User: How does a small helical binder grip a surface where carboxylates and positive side chains sit among exposed leucines and tyrosines? The target is a DUF4325 domain-containing protein from Gammaproteobacteria.

Target sequence: MIQFPDYYDDLYKLEVSAKGYLNEVMVQFLNGTTYPMYFIDITRLQQDFQSEIEYGNNFLAEPNMVVLSKVTPENITIAVDKLVSQGFFNELGAL

Starting minibinder: MSLEELRKKRRKLVREFLELLLIEKPTEENKKRLRELIKELDEVAEEMKEYYKKNGRPINGGYSPSEFPGIGEYFGDDIKKFLESN

Here is the predicted structure of the unmutated complex.
Amino acid sequence: MIQFPDYYDDLYKLEVSAKGYLNEVMVQFLNGTTYPMYFIDITRLQQDFQSEIEYGNNFLAEPNMVVLSKVTPENITIAVDKLVSQGFFNELGAL
Amino acid sequence: MSLEELRKKRRKLVREFLELLLIEKPTEENKKRLRELIKELDEVAEEMKEYYKKNGRPINGGYSPSEFPGIGEYFGDDIKKFLESN
């Protein structure tokens, strides 16, 4: 089950799509195991990495980061469903 | 102000900002309020930038430096259209 943040309603989808990033999405399984996810488009990723360089870092890392063509609820659902079927979460440590 | 408090403040301001942008025939009062919100959002963005400089990227609370640019980076054309309407 995908749990979107409470503030991610029709109005906020406009802002998320424009800025290209959404965190606080939870993927929960029947056994209670839950994975926090971070979704980002390629443009935002490039800008965020450039910001890290400007702040003196040589890396950008987020747990469970998924790069999407566009950050929408439809694309998030498609990606998560495929990652589940591919066993992606079986290779992660549960938190 | 903590990062969590800044994020909550930003979300509240962004919601009011977007609600204004949806008004079909904005009044001059609406335009004045939008300009005030842009300033408030820019101030929050600067505070979040300072937080990031001091503390780095938060663990498990993930935020994007995309919130450091002001709201105008994402909605500049919409702001211009709103302010120039009527």

Reply: It has to cover the greasy patches while giving nearby charges a partner or access to water. All structures and binding effects here come from prediction, not laboratory measurement.

User: Can the binder variant Val14His + Phe75Ile out-bind the starting design?

Reply: No, it is predicted to fall far short. Val14 rests against the target's Tyr12 and Glu15, and Phe75 against its Glu15 and Ala18. The variant has no reliable placement, perhaps because both mutations reshape one snug patch.

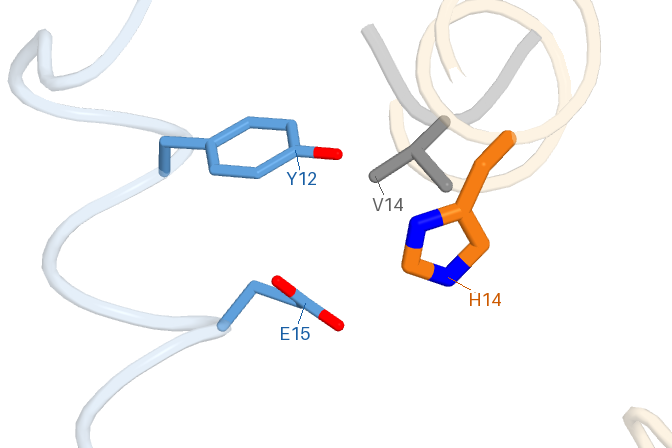
Val14His near target Tyr12 and Glu15, with the old side chain gray, the new one orange and target residues blue. Only one of the repeated predictions is pictured each time, with dashes for its possible hydrogen bonds; the text counts only contacts that most of the models share.

User: Does Arg7Asn + Pro65Lys bind more tightly than the running best?

Reply: No, about as tightly in the prediction. Asn7 gives up bonds to the target's Asn23 and Glu24, while Lys65 only grazes its Arg44 and Asp48, where proline lay against Asp48 and Ser51. The lost contacts seem dispensable.

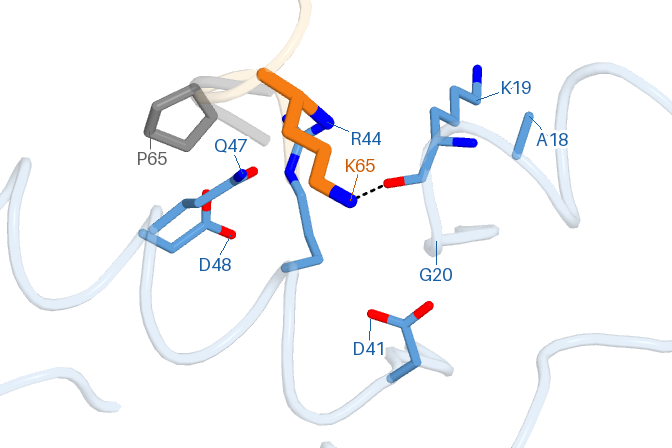
Pro65Lys near target Arg44, Gln47 and Asp48.

User: What would you anticipate from Leu22Met + Phe75Asp?

Reply: A large predicted decline, with no dependable binding arrangement. Leu22 only brushes the target's Leu11. The likelier culprit is Asp75, which replaces a ring with a negative charge beside the target's Glu15.

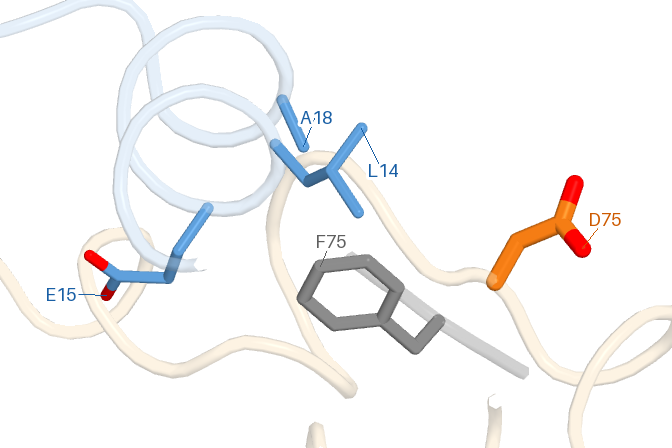
Phe75Asp, overlaid on the earlier pose, near target Leu14, Glu15 and Ala18.

User: Could Tyr52Phe + Phe68Ala cost the binder some grip?

Reply: No, the predicted grip stays about the same. Position 52 loses its hydrogen bond to the target's Glu52, and both positions largely release its Tyr55, so these contacts appear secondary.

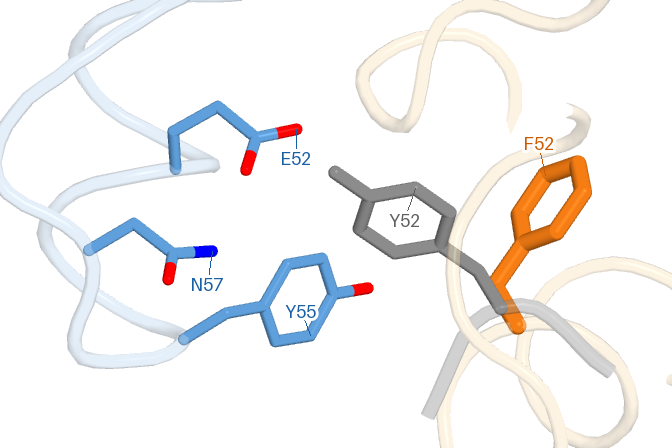
Tyr52Phe near target Glu52, Tyr55 and Asn57.

User: Can Arg15Ile + Leu18Lys beat the running best?

Reply: No, it is predicted to be much weaker, and its placement is uncertain. The pair removes Arg15's salt bridge to the target's Asp9 and puts a charge where Leu18 covers the target's Leu11. Either could hurt.

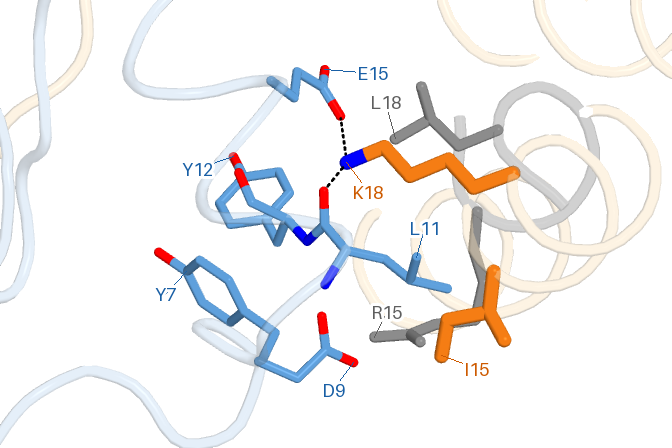
Arg15Ile and Leu18Lys near target Asp9, Leu11 and Tyr12.

User: Does Ser64Asp + Phe68His bind more tightly?

Reply: No, the modelled binding is about equal. Asp64 loses serine's hydrogen bonds to the target's Tyr21 and Asp48, and His68 leaves its Tyr55. New contacts, from binder Gly61 to target Glu62 and binder Tyr63 to target Asp48, may compensate.

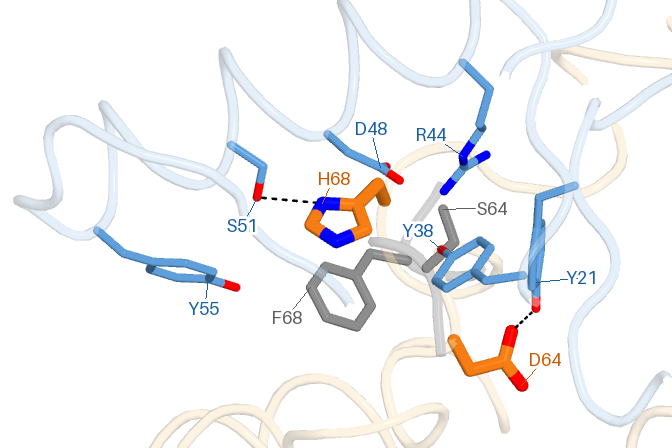
Ser64Asp and Phe68His near target Tyr21, Asp48 and Tyr55.

User: What would you expect from Gly62Pro + Phe75Tyr?

Reply: A predicted decline, without a trustworthy pose. Gly62's backbone hydrogen-bonds to the target's Tyr21 and Asn23, and proline restricts that backbone and removes its amide hydrogen. Tyrosine's added hydroxyl might also fit poorly near the target's Ala18.

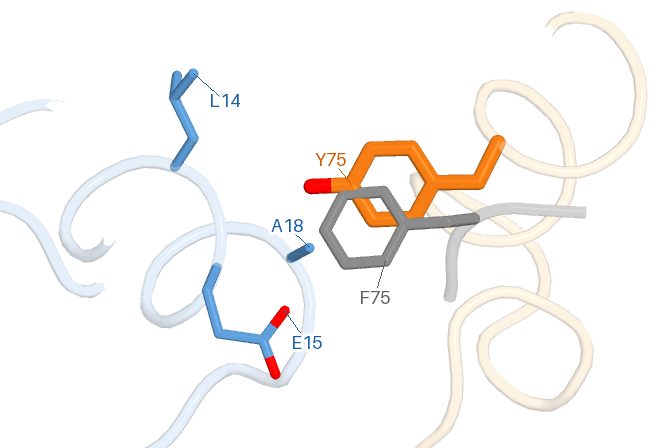
Phe75Tyr near target Leu14, Glu15 and Ala18.

User: Could Leu18Tyr + Lys49Glu loosen the grip?

Reply: Yes, the predicted grip loosens sharply and no clear pose emerges. Lys49 hardly reaches the target's Tyr55, so I suspect crowding by Tyr18 at the target's Leu11, though the charge reversal could contribute.

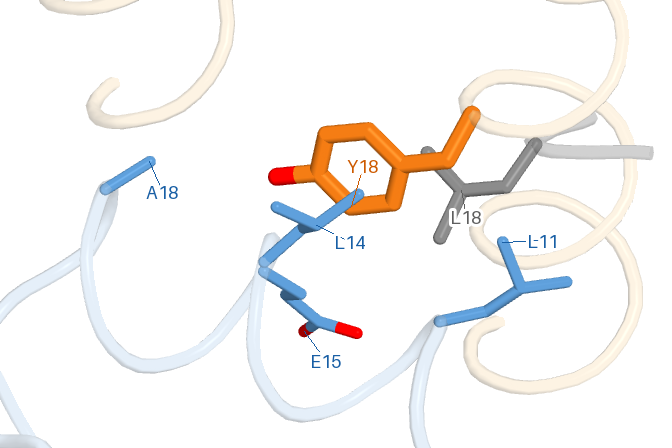
Leu18Tyr near target Leu11, Leu14 and Glu15.

User: Can Leu20Ile + Ser66Ala out-bind the running best?

Reply: Yes, by prediction it can, and it becomes the running best. Position 20 makes no lasting target contact either way. Ala66 drops a backbone hydrogen bond to the target's Asp48, keeps its Arg44 and adds its Lys19 and Tyr21. A methyl group may suit their carbon-rich portions.

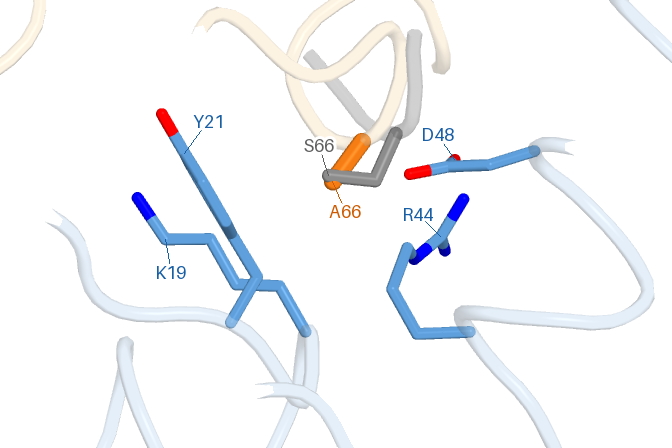
Ser66Ala near target Lys19, Tyr21, Arg44 and Asp48.

User: Does adding Arg57Tyr + Tyr63Phe + Phe75Met tighten binding?

Reply: Yes, binding is predicted to tighten, and all three carry forward. Tyr57 exchanges salt bridges to the target's Asp48, Glu52 and Glu62 for contact with its Glu52 and Leu60. Position 63 stays marginal, and Met75 keeps the target's Glu15 and Ala18. Binder Arg11 gains a salt bridge to target Glu24, and Leu18 extends its contacts, but no single mutation can be credited.

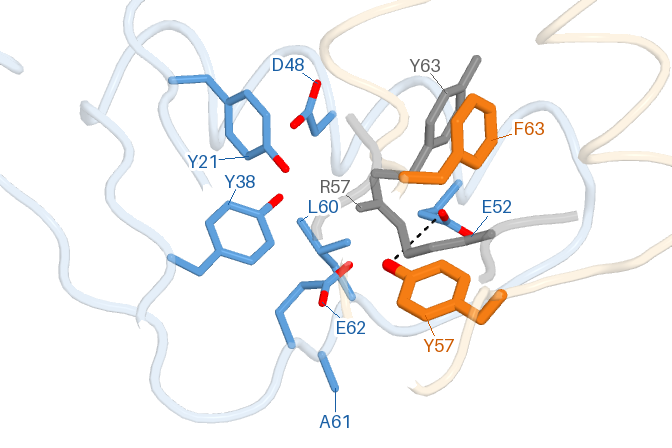
Arg57Tyr and Tyr63Phe near target Tyr21, Glu52, Leu60 and Glu62.

User: What would you anticipate from Gly62Pro + Phe68Tyr + Tyr74Arg?

Reply: A steep predicted decline, with no credible placement. Tyr74 hydrogen-bonds to the target's Glu15 and covers its Ala18 and Lys19, which could repel arginine. Proline is again suspect, while position 68, beside the target's Tyr55, has tolerated other changes.

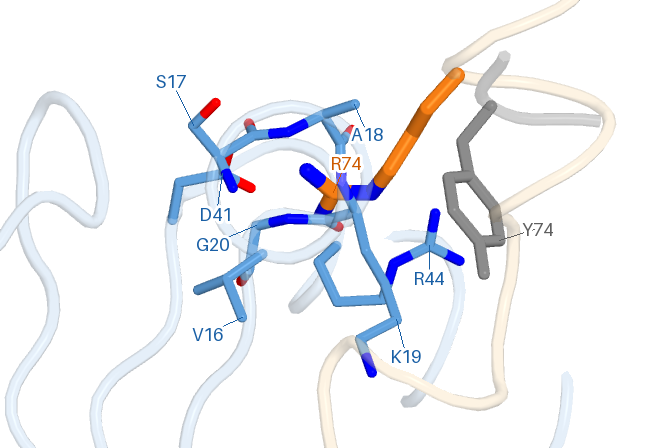
Tyr74Arg, overlaid on the earlier pose, near target Ala18, Lys19 and Arg44.

User: Could Pro65Arg + Pro69Leu cost some grip?

Reply: No, the predicted grip tightens, giving a new running best. Arg65 turns a simple contact with the target's Asp48 into a salt bridge, despite nearing its Arg44. Leu69 settles against the target's Lys19 and Arg44, where proline only skimmed Arg44. The pose also shifts, bringing binder Asn60 onto target Glu52 and Tyr55, so the benefit may be distributed.

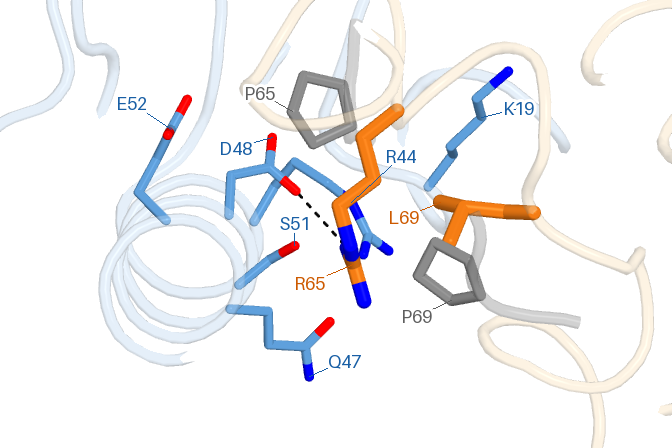
Pro65Arg and Pro69Leu near target Lys19, Arg44, Asp48 and Ser51.

User: Can Val14Ser + Asn60His outdo that design?

Reply: No, it falls far short in the prediction. His60 preserves asparagine's contacts with the target's Glu52 and Tyr55. Ser14 hydrogen-bonds to the target's Glu15 but no longer lies against its Tyr12, suggesting that valine's nonpolar fit is worth more.

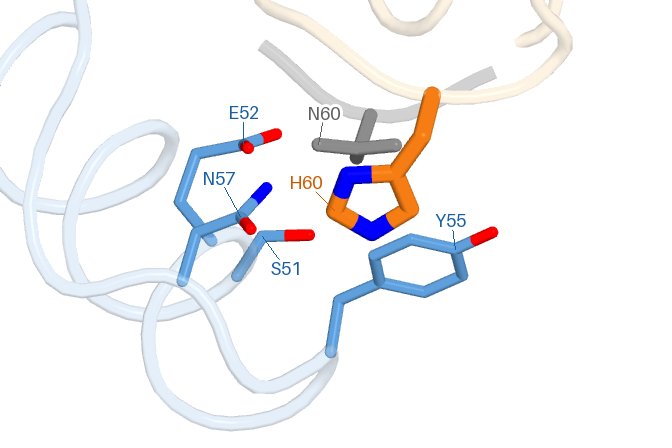
Asn60His near target Glu52 and Tyr55.

User: Does Leu18His + Glu19Asp bind more tightly?

Reply: No, far less tightly by prediction, and the pose is unresolved. Both original residues touch the target's Leu11. A polar ring and a shorter acid probably cover it poorly.

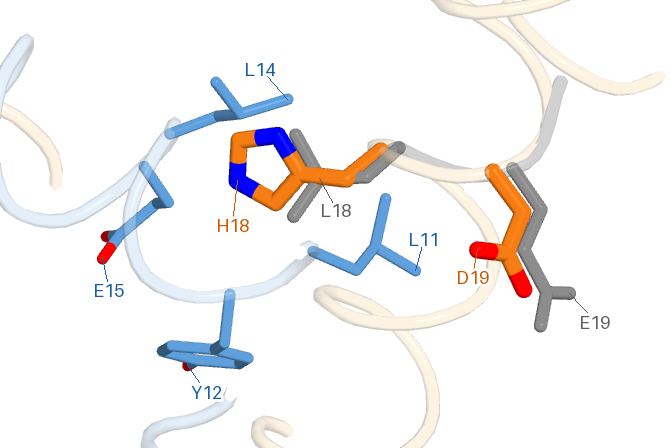
Leu18His and Glu19Asp, overlaid on the earlier pose, near target Leu11, Tyr12 and Glu15.

User: What would you expect from Arg7Gln + Gly62Ala?

Reply: Essentially no predicted change, so neither is kept. Position 7 lacks a stable target contact before and after. Ala62 turns glycine's fleeting contacts into a backbone hydrogen bond and a close fit with the target's Glu62, without evident benefit.

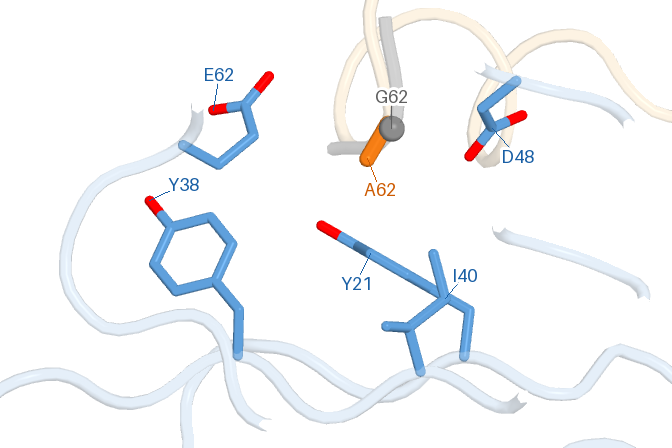
Gly62Ala near target Tyr21, Tyr38 and Glu62.

User: Could Phe63Ser + Gly72Ala weaken the grip?

Reply: No, the predicted grip tightens, and both are kept. Ser63 gives up contacts with the target's Tyr21 and Tyr38 and hydrogen-bonds to its Glu62 through backbone and side chain. Position 72 stays off the interface, though alanine may steady that helix.

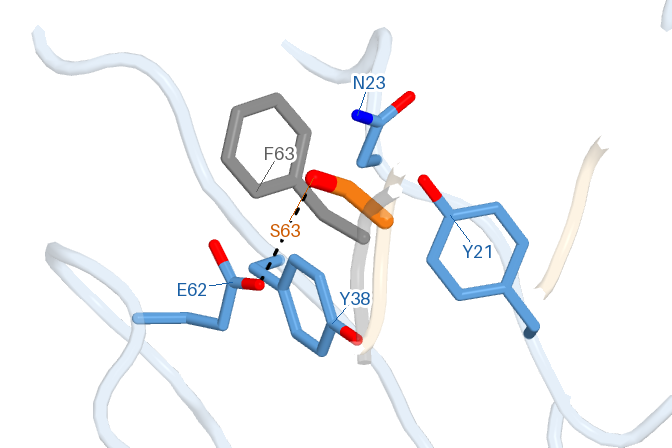
Phe63Ser near target Tyr21, Tyr38 and Glu62.

User: Can Arg15Leu + Arg65Tyr out-bind the running best?

Reply: No, it is predicted to be far weaker. Leu15 contacts the target's Leu11 and Tyr12, and Tyr65 its Asp48 and Ser51. However, the salt bridges to its Asp9 and Asp48 disappear, along with a hydrogen bond to its Tyr7 backbone, and the nonpolar contacts apparently cannot replace them.

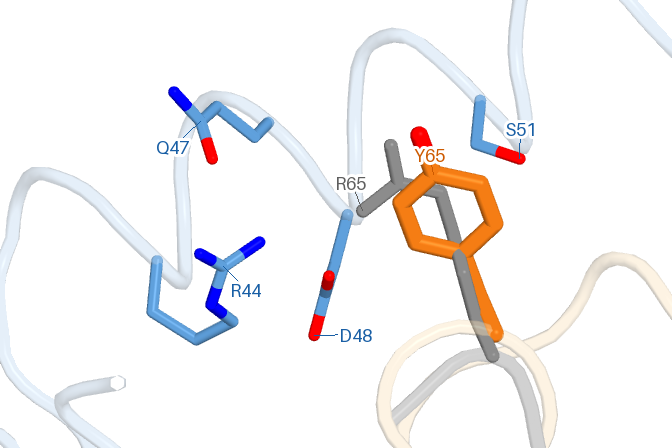
Arg65Tyr near target Arg44, Asp48 and Ser51.

User: Which design is best overall, and what does this target want?

Reply: The best carries Leu20Ile + Arg57Tyr + Phe63Ser + Pro65Arg + Ser66Ala + Pro69Leu + Gly72Ala + Phe75Met, with position 63 originally a tyrosine. It has a confidently modelled interface and is predicted to bind far better than the start.

Final sequence: MSLEELRKKRRKLVREFLEILLIEKPTEENKKRLRELIKELDEVAEEMKEYYKKNGYPINGGSSRAEFLGIAEYMGDDIKKFLESN

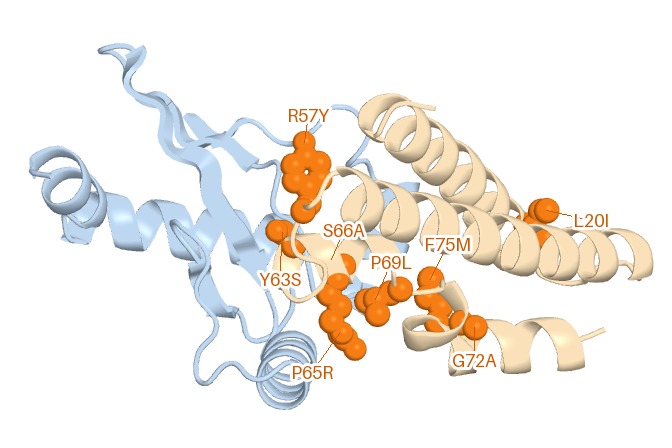
The final complex, with the target pale blue, the binder pale orange and side chains that differ from the start as orange spheres.

The predictions favor a nonpolar core, with binder Val14 and Leu18 over the target's Leu11, Tyr12 and Glu15, and binder Tyr74 and methionine or phenylalanine at 75 over its Ala18. Around that core, they favor binder Arg15 facing target Asp9, Arg65 facing Asp48 and a small hydrogen-bonding Ser63 facing Glu62, plus nonpolar Ala66 and Leu69 near target Lys19. Binder positions 7, 52, 64 and 68 look more forgiving.

Because mutations come in groups, each preference is an inference. The predictions argue against polar or bulky replacements at binder positions 14 and 18, losing arginine at 15, proline at 62, arginine at 74 and an acid at 75.